The surface this antibody covers is mostly β-strand, bordered by a short charged loop and stretches of helix. It is rich in acidic side chains, with hydrophobic ones set among them, and it belongs to an 8-oxo-dGTP diphosphatase from Bacillaceae.

Here is the target: MKKVAAAIIKDRDQLLIAKRHANDPLAGKWEFPGGKLEPGETPEECLVREIREELRIEIEIGSFYDDTVYGSKDQAIHLLFYWAEVMNGEVKPVVHDDVKWITIKELTRFDFAPADIPIVKRLEREYI

And here is the antibody Fv we start from: VH: QITLKESGPTLVKPTQTLTLTCTFSGFSSPSEMGTVSWIRQPPGKALEWLASINYYDITANNPSLKSRLTVTKDTSKNQVVLTMTNMDPVDTATYYCARVPWAPGGFKLMAVWGQGTLVTVSS VL: DIQMTQSPSSLSTSVGDRVTITCRASQGISKDFAWYQQKPGKAPKLLIYAASSLQSGVASRFSGSGSGTDFTFTISSLQPEDVATYFCQQHTRGRYTFGQGTKLEIK

H: and L: mark heavy- and light-chain residues, target residues carry no prefix, and numbering runs sequentially along each chain. Every structure and every effect on binding is a computed guess, presumably a reasonable one, and nothing has been measured. Each step makes one substitution in the best design so far, which we call the reference.

We begin with L:Asp32 to Glu in CDR-L1, where the aspartate forms a salt bridge with Lys10. Computed binding is about the same, so the reference stays. Glutamate keeps the bridge and reaches Arg12, but it also approaches the negative charge of Glu85, and those effects may cancel.

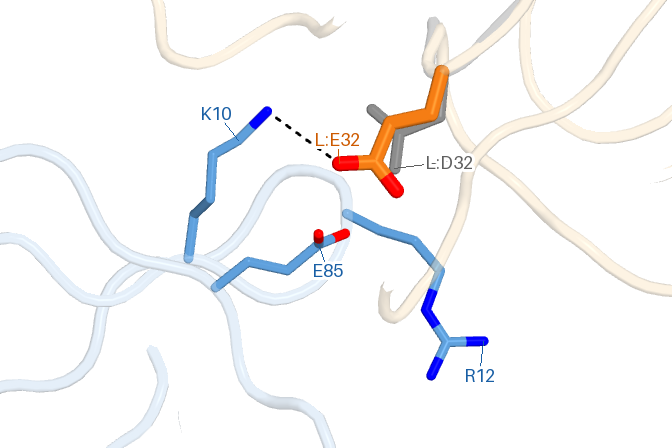
L:Asp32 to Glu, with the old side chain gray, the new one orange, and target residues Lys10, Arg12 and Glu85 blue. Each close-up shows one of several predicted models, with close polar atoms joined by dashes; the text follows the consensus of the predictions, so the two can differ.

Next is H:Ala60 to Met in CDR-H2, where alanine just grazes Met87. The score hardly moves, and we keep alanine. The longer side chain does rest against Met87, but that hydrophobic contact apparently adds little.

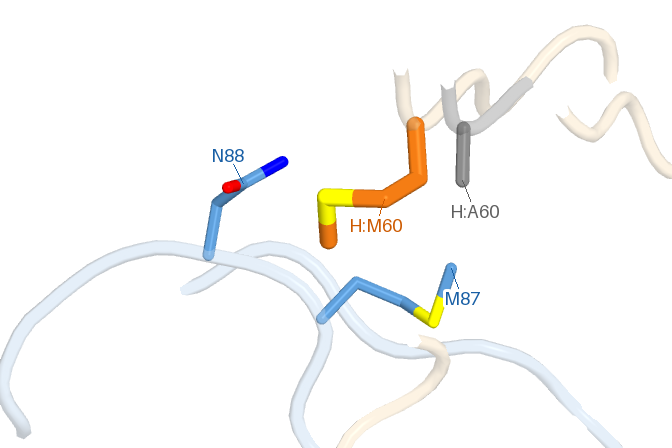
H:Ala60 to Met, beside Met87 and Asn88.

In CDR-H3 we change H:Lys108 to His, replacing a residue that forms salt bridges with Glu60 and Glu85. Computed binding goes down sharply. The antibody can no longer be placed reliably on the target. Histidine is shorter and mostly neutral, so it probably cannot satisfy this acidic pair.

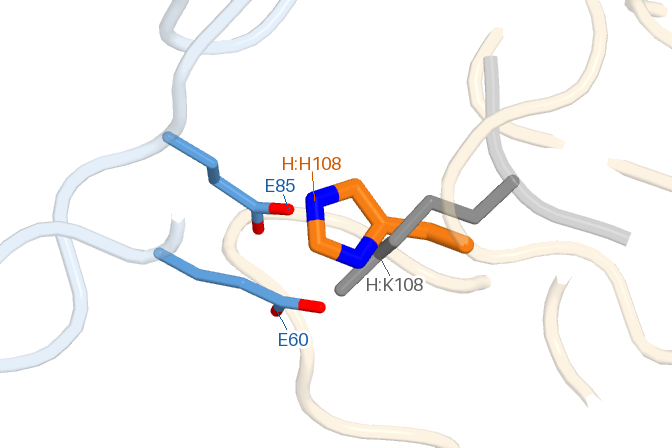
H:Lys108 to His, overlaid on the reference pose with Glu60 and Glu85.

At the same bridging position, we try H:Lys108 to Val. This variant is far inferior by the score, and its placement is also uncertain. Valine has neither charge nor reach, and together these steps suggest that the glutamates favor a long, positive partner.

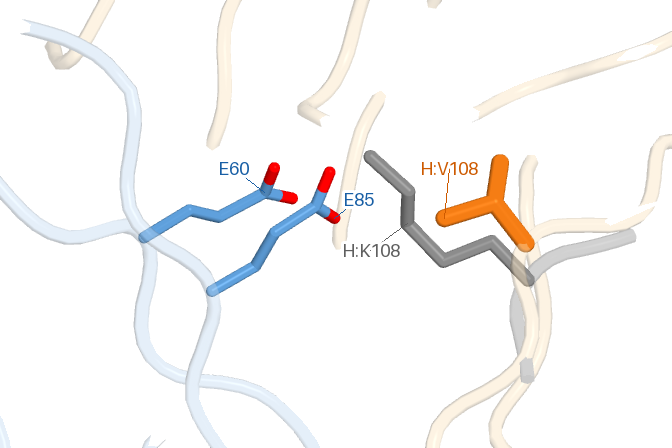
H:Lys108 to Val, overlaid on the reference pose with Glu60 and Glu85.

Now consider H:Gly105 to Trp, also in CDR-H3, where the glycine has a backbone hydrogen bond with Tyr127. Computed binding goes down. Yet the indole lies against Lys10, Leu15, Trp83, Ile104 and Tyr127, while H:Ile58 gains contact with Val48 and L:Arg95 a hydrogen bond to Asn88. Perhaps losing the backbone bond and accommodating the bulk cost more than these contacts return.

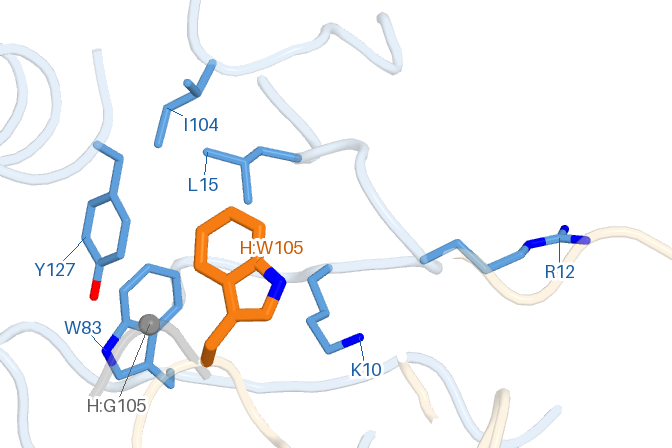
H:Gly105 to Trp, among Lys10, Leu15, Trp83, Ile104 and Tyr127.

One residue along, we take H:Gly106 to Tyr, starting from only faint contact with Lys10 and Trp83. The result is inferior by the score. The ring settles against both residues, so the contacts alone do not explain the loss.

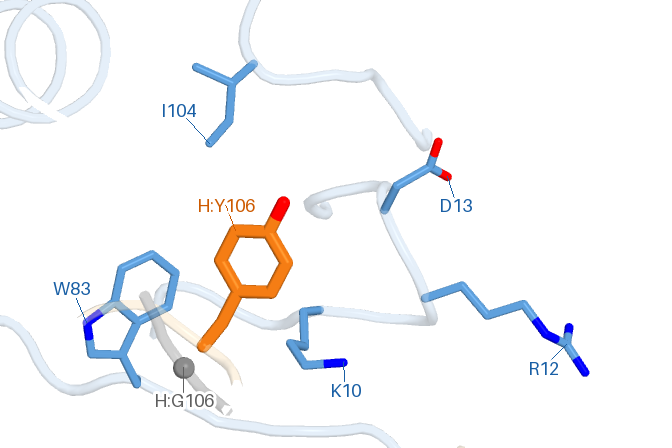
H:Gly106 to Tyr, near Lys10 and Trp83.

Back in CDR-L1, we change L:Gly28 to Tyr, where the glycine lightly brushes Arg12. Computed binding goes up, and this becomes the reference. The tyrosine makes a backbone hydrogen bond with Arg12, and it both leans on Asp13 and hydrogen-bonds to it. This fuller engagement of the charged loop seems to outweigh a lost contact between L:Arg93 and Val86.

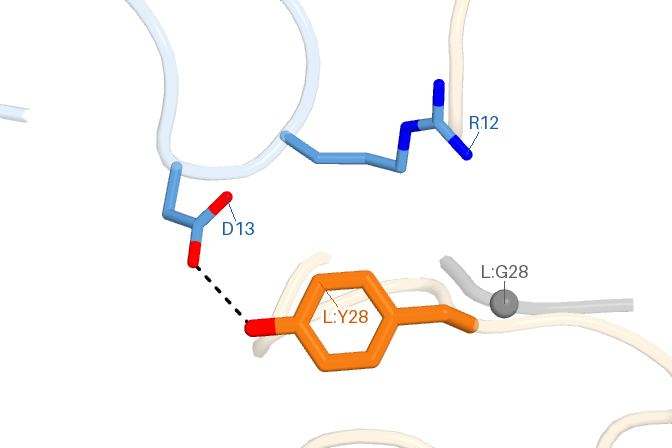
L:Gly28 to Tyr, beside Arg12 and Asp13.

The next step is H:Thr35 to Val in CDR-H1, where threonine hydrogen-bonds to Glu60. By the score, the variant is far inferior, and no dependable pose emerges. Valine has nearly the same shape, with a methyl in place of the hydroxyl, which points to the hydrogen bond as the important feature.

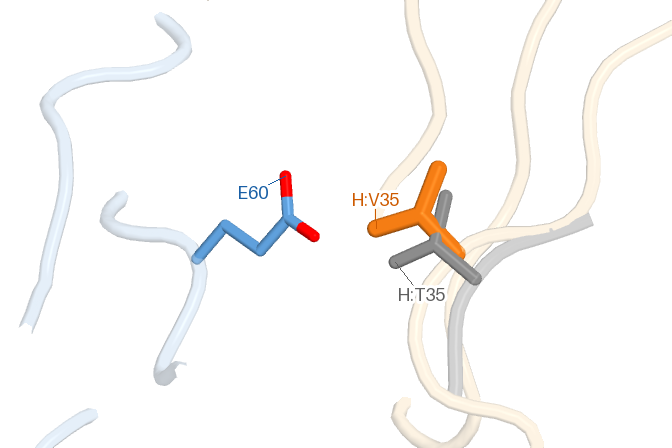
H:Thr35 to Val, overlaid on the reference pose with Glu60.

What about H:Trp102 to Asn? This CDR-H3 tryptophan hydrogen-bonds to Glu60 and spreads across Glu60, Gly62, Trp83, Ala84 and Glu85. Computed binding goes down a long way. Asparagine touches only Gly62, and L:Gly94 loses its backbone hydrogen bond with Glu85. A small amide presumably cannot cover these strands as a broad indole does.

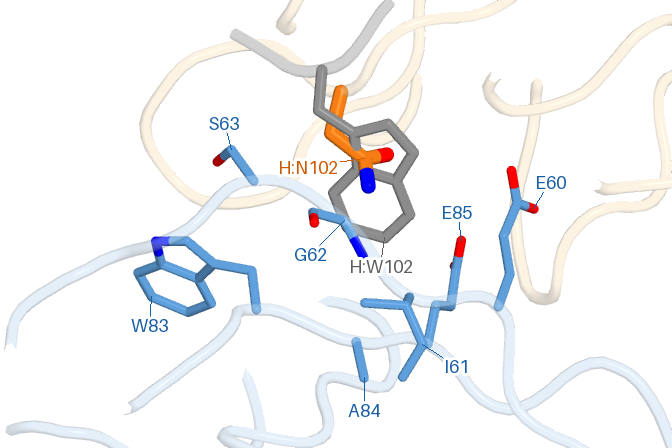
H:Trp102 to Asn, with Glu60, Gly62, Trp83, Ala84 and Glu85.

We turn to L:Ser30 to Ala in CDR-L1, where serine sits against Arg12 and Asp13. Alanine is superior by the score and joins L:Tyr28 in the reference. It touches the same residues, so the contacts offer no clear reason. Possibly a hydroxyl with no hydrogen bond to the target is costly to shield from water.

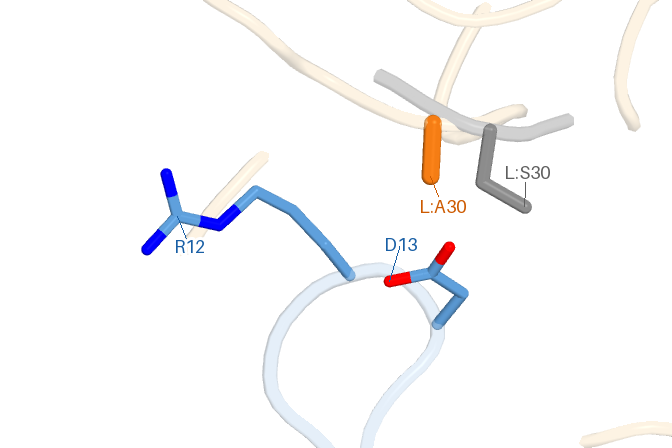
L:Ser30 to Ala, beside Arg12 and Asp13.

Then comes H:Tyr56 to Lys in CDR-H2, where the ring rests on Glu44 and Glu45 in a helix. Computed binding goes down steeply, and the prediction cannot settle on a placement. Although lysine complements those acids in charge, the site seems to depend on the flat packing surface that tyrosine offers.

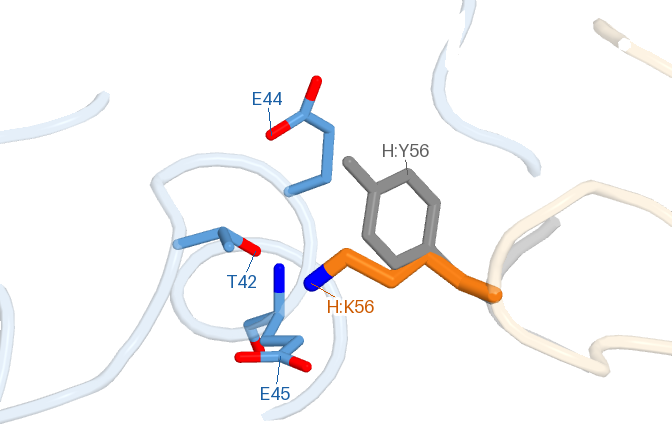
H:Tyr56 to Lys, overlaid on the reference pose with Thr42, Glu44 and Glu45.

In CDR-L3 we take L:Arg93 to Thr. The arginine contacts Asp11 and Val86, forms a salt bridge with Asp11 and has a backbone hydrogen bond with Glu85, though it lies near the positive Arg12. Threonine is far inferior by the score. Only the backbone bond survives, and the antibody shifts on the target. Arginine's bridge and packing probably anchor the pose, outweighing any repulsion from Arg12.

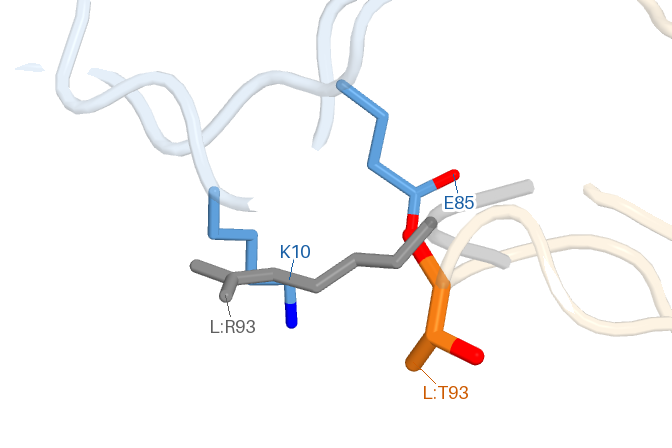
L:Arg93 to Thr near Lys10 and Glu85, with the reference binder overlaid on the variant's pose.

Now we change H:Pro101 to Gly, at a CDR-H3 position with no consistent target contact. Computed binding goes up, and the substitution enters the reference. Glycine has no consistent contact either, but the interface rearranges. H:Tyr56 reaches Val48, and backbone hydrogen bonds form between H:Thr59 and Asn88 and between H:Gly105 and Lys10. Meanwhile, Glu85 loses its contact with H:Trp102 and its bond with L:Gly94, and the bridge from L:Asp32 to Lys10 opens. Replacing a rigid proline may let the loop seat itself more comfortably.

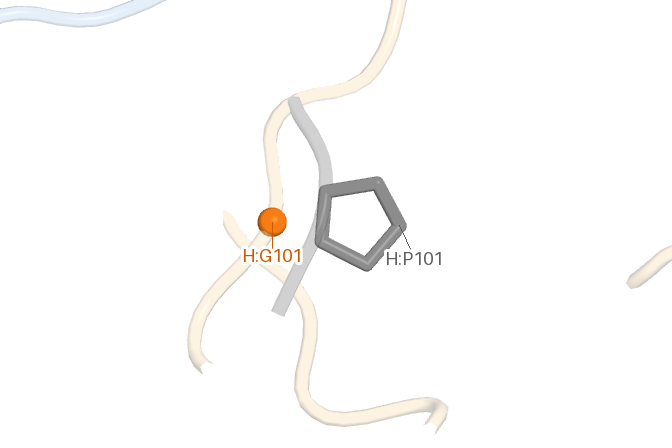
H:Pro101 to Gly, with no target residue near enough to draw.

On this background we revisit H:Gly105 to Trp, with the glycine now making backbone hydrogen bonds with Lys10 and Tyr127. The score is about level, so glycine stays. The indole trades those bonds for packing against Trp83, Ile104, Leu123, Glu126 and Tyr127. L:Asp32 regains its bridge to Lys10, while H:Trp102 loses contact with Trp83. The cost of tryptophan thus seems to depend on the surrounding design, though it brings no gain in either setting.

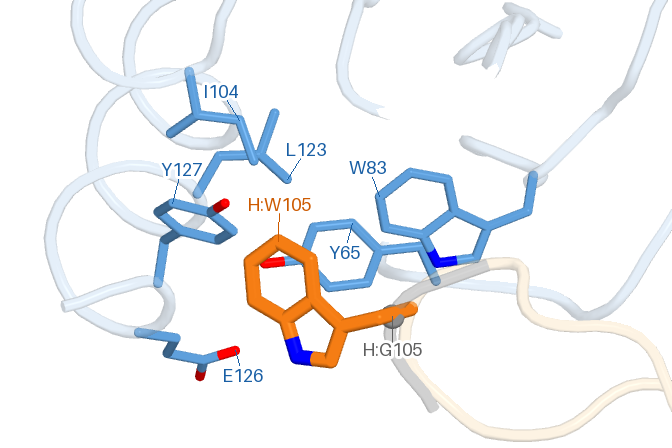
H:Gly105 to Trp, among Trp83, Ile104, Leu123, Glu126 and Tyr127.

Beside it we try H:Gly106 to Gln, where glycine still only skims Lys10 and Trp83. The variant is inferior by the score. Glutamine hydrogen-bonds to Ser63 and lies against Trp83, and the bridge from L:Asp32 to Lys10 returns. However, H:Trp102 lets go of Ile61 and Trp83, and H:Tyr56 of Val48. Since tyrosine also fares poorly here, the loop may need glycine's small size or backbone freedom.

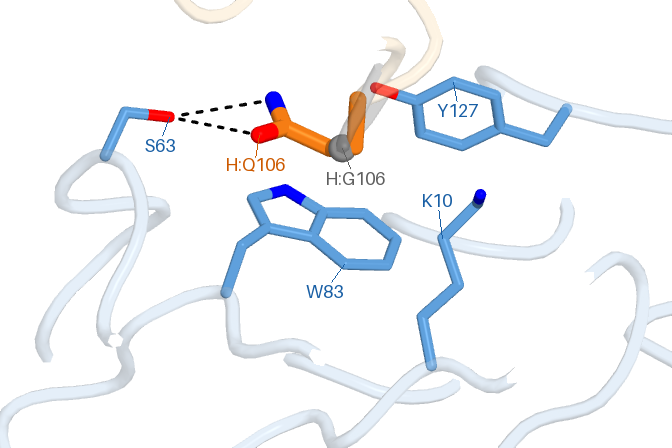
H:Gly106 to Gln, with Lys10, Ser63, Trp83 and Tyr127.

The best design therefore carries three substitutions: L:Gly28 to Tyr, L:Ser30 to Ala and H:Pro101 to Gly. It is far superior to the start by the score, and its interface is predicted with confidence.

Here is its sequence: VH: QITLKESGPTLVKPTQTLTLTCTFSGFSSPSEMGTVSWIRQPPGKALEWLASINYYDITANNPSLKSRLTVTKDTSKNQVVLTMTNMDPVDTATYYCARVGWAPGGFKLMAVWGQGTLVTVSS VL: DIQMTQSPSSLSTSVGDRVTITCRASQYIAKDFAWYQQKPGKAPKLLIYAASSLQSGVASRFSGSGSGTDFTFTISSLQPEDVATYFCQQHTRGRYTFGQGTKLEIK

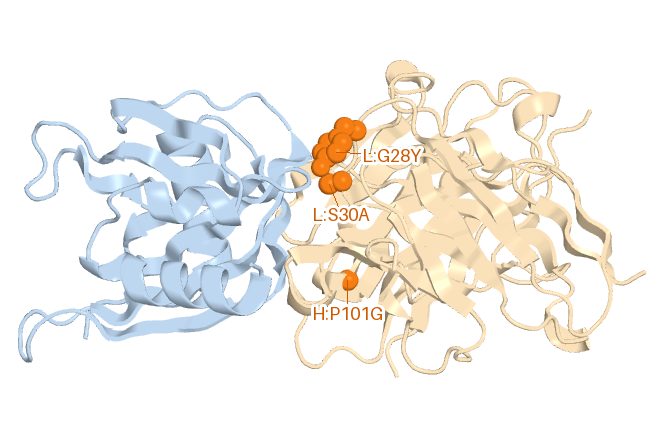
The final complex, with the target pale blue, the binder pale orange and the side chains that differ from the start as orange spheres.

So what does this target want from a binder? On the strands, the predictions favor a long, positive side chain at H:108 for Glu60 and Glu85, a hydroxyl at H:35 for Glu60, and a broad aromatic at H:102 reaching from Glu60 to Trp83. On the helix, they favor tyrosine at H:56. At the charged loop, they favor arginine at L:93 for Asp11, a hydrogen-bonding aromatic at L:28 for Asp13, and a small nonpolar residue at L:30. Within CDR-H3, glycine is preferred at H:101 and H:106, and does at least as well as tryptophan at H:105.

They argue against removing those anchoring groups, against trading the H:56 ring for lysine merely because acids are nearby, and against adding bulk at H:105 or H:106, where extra contacts bring no gain in computed binding.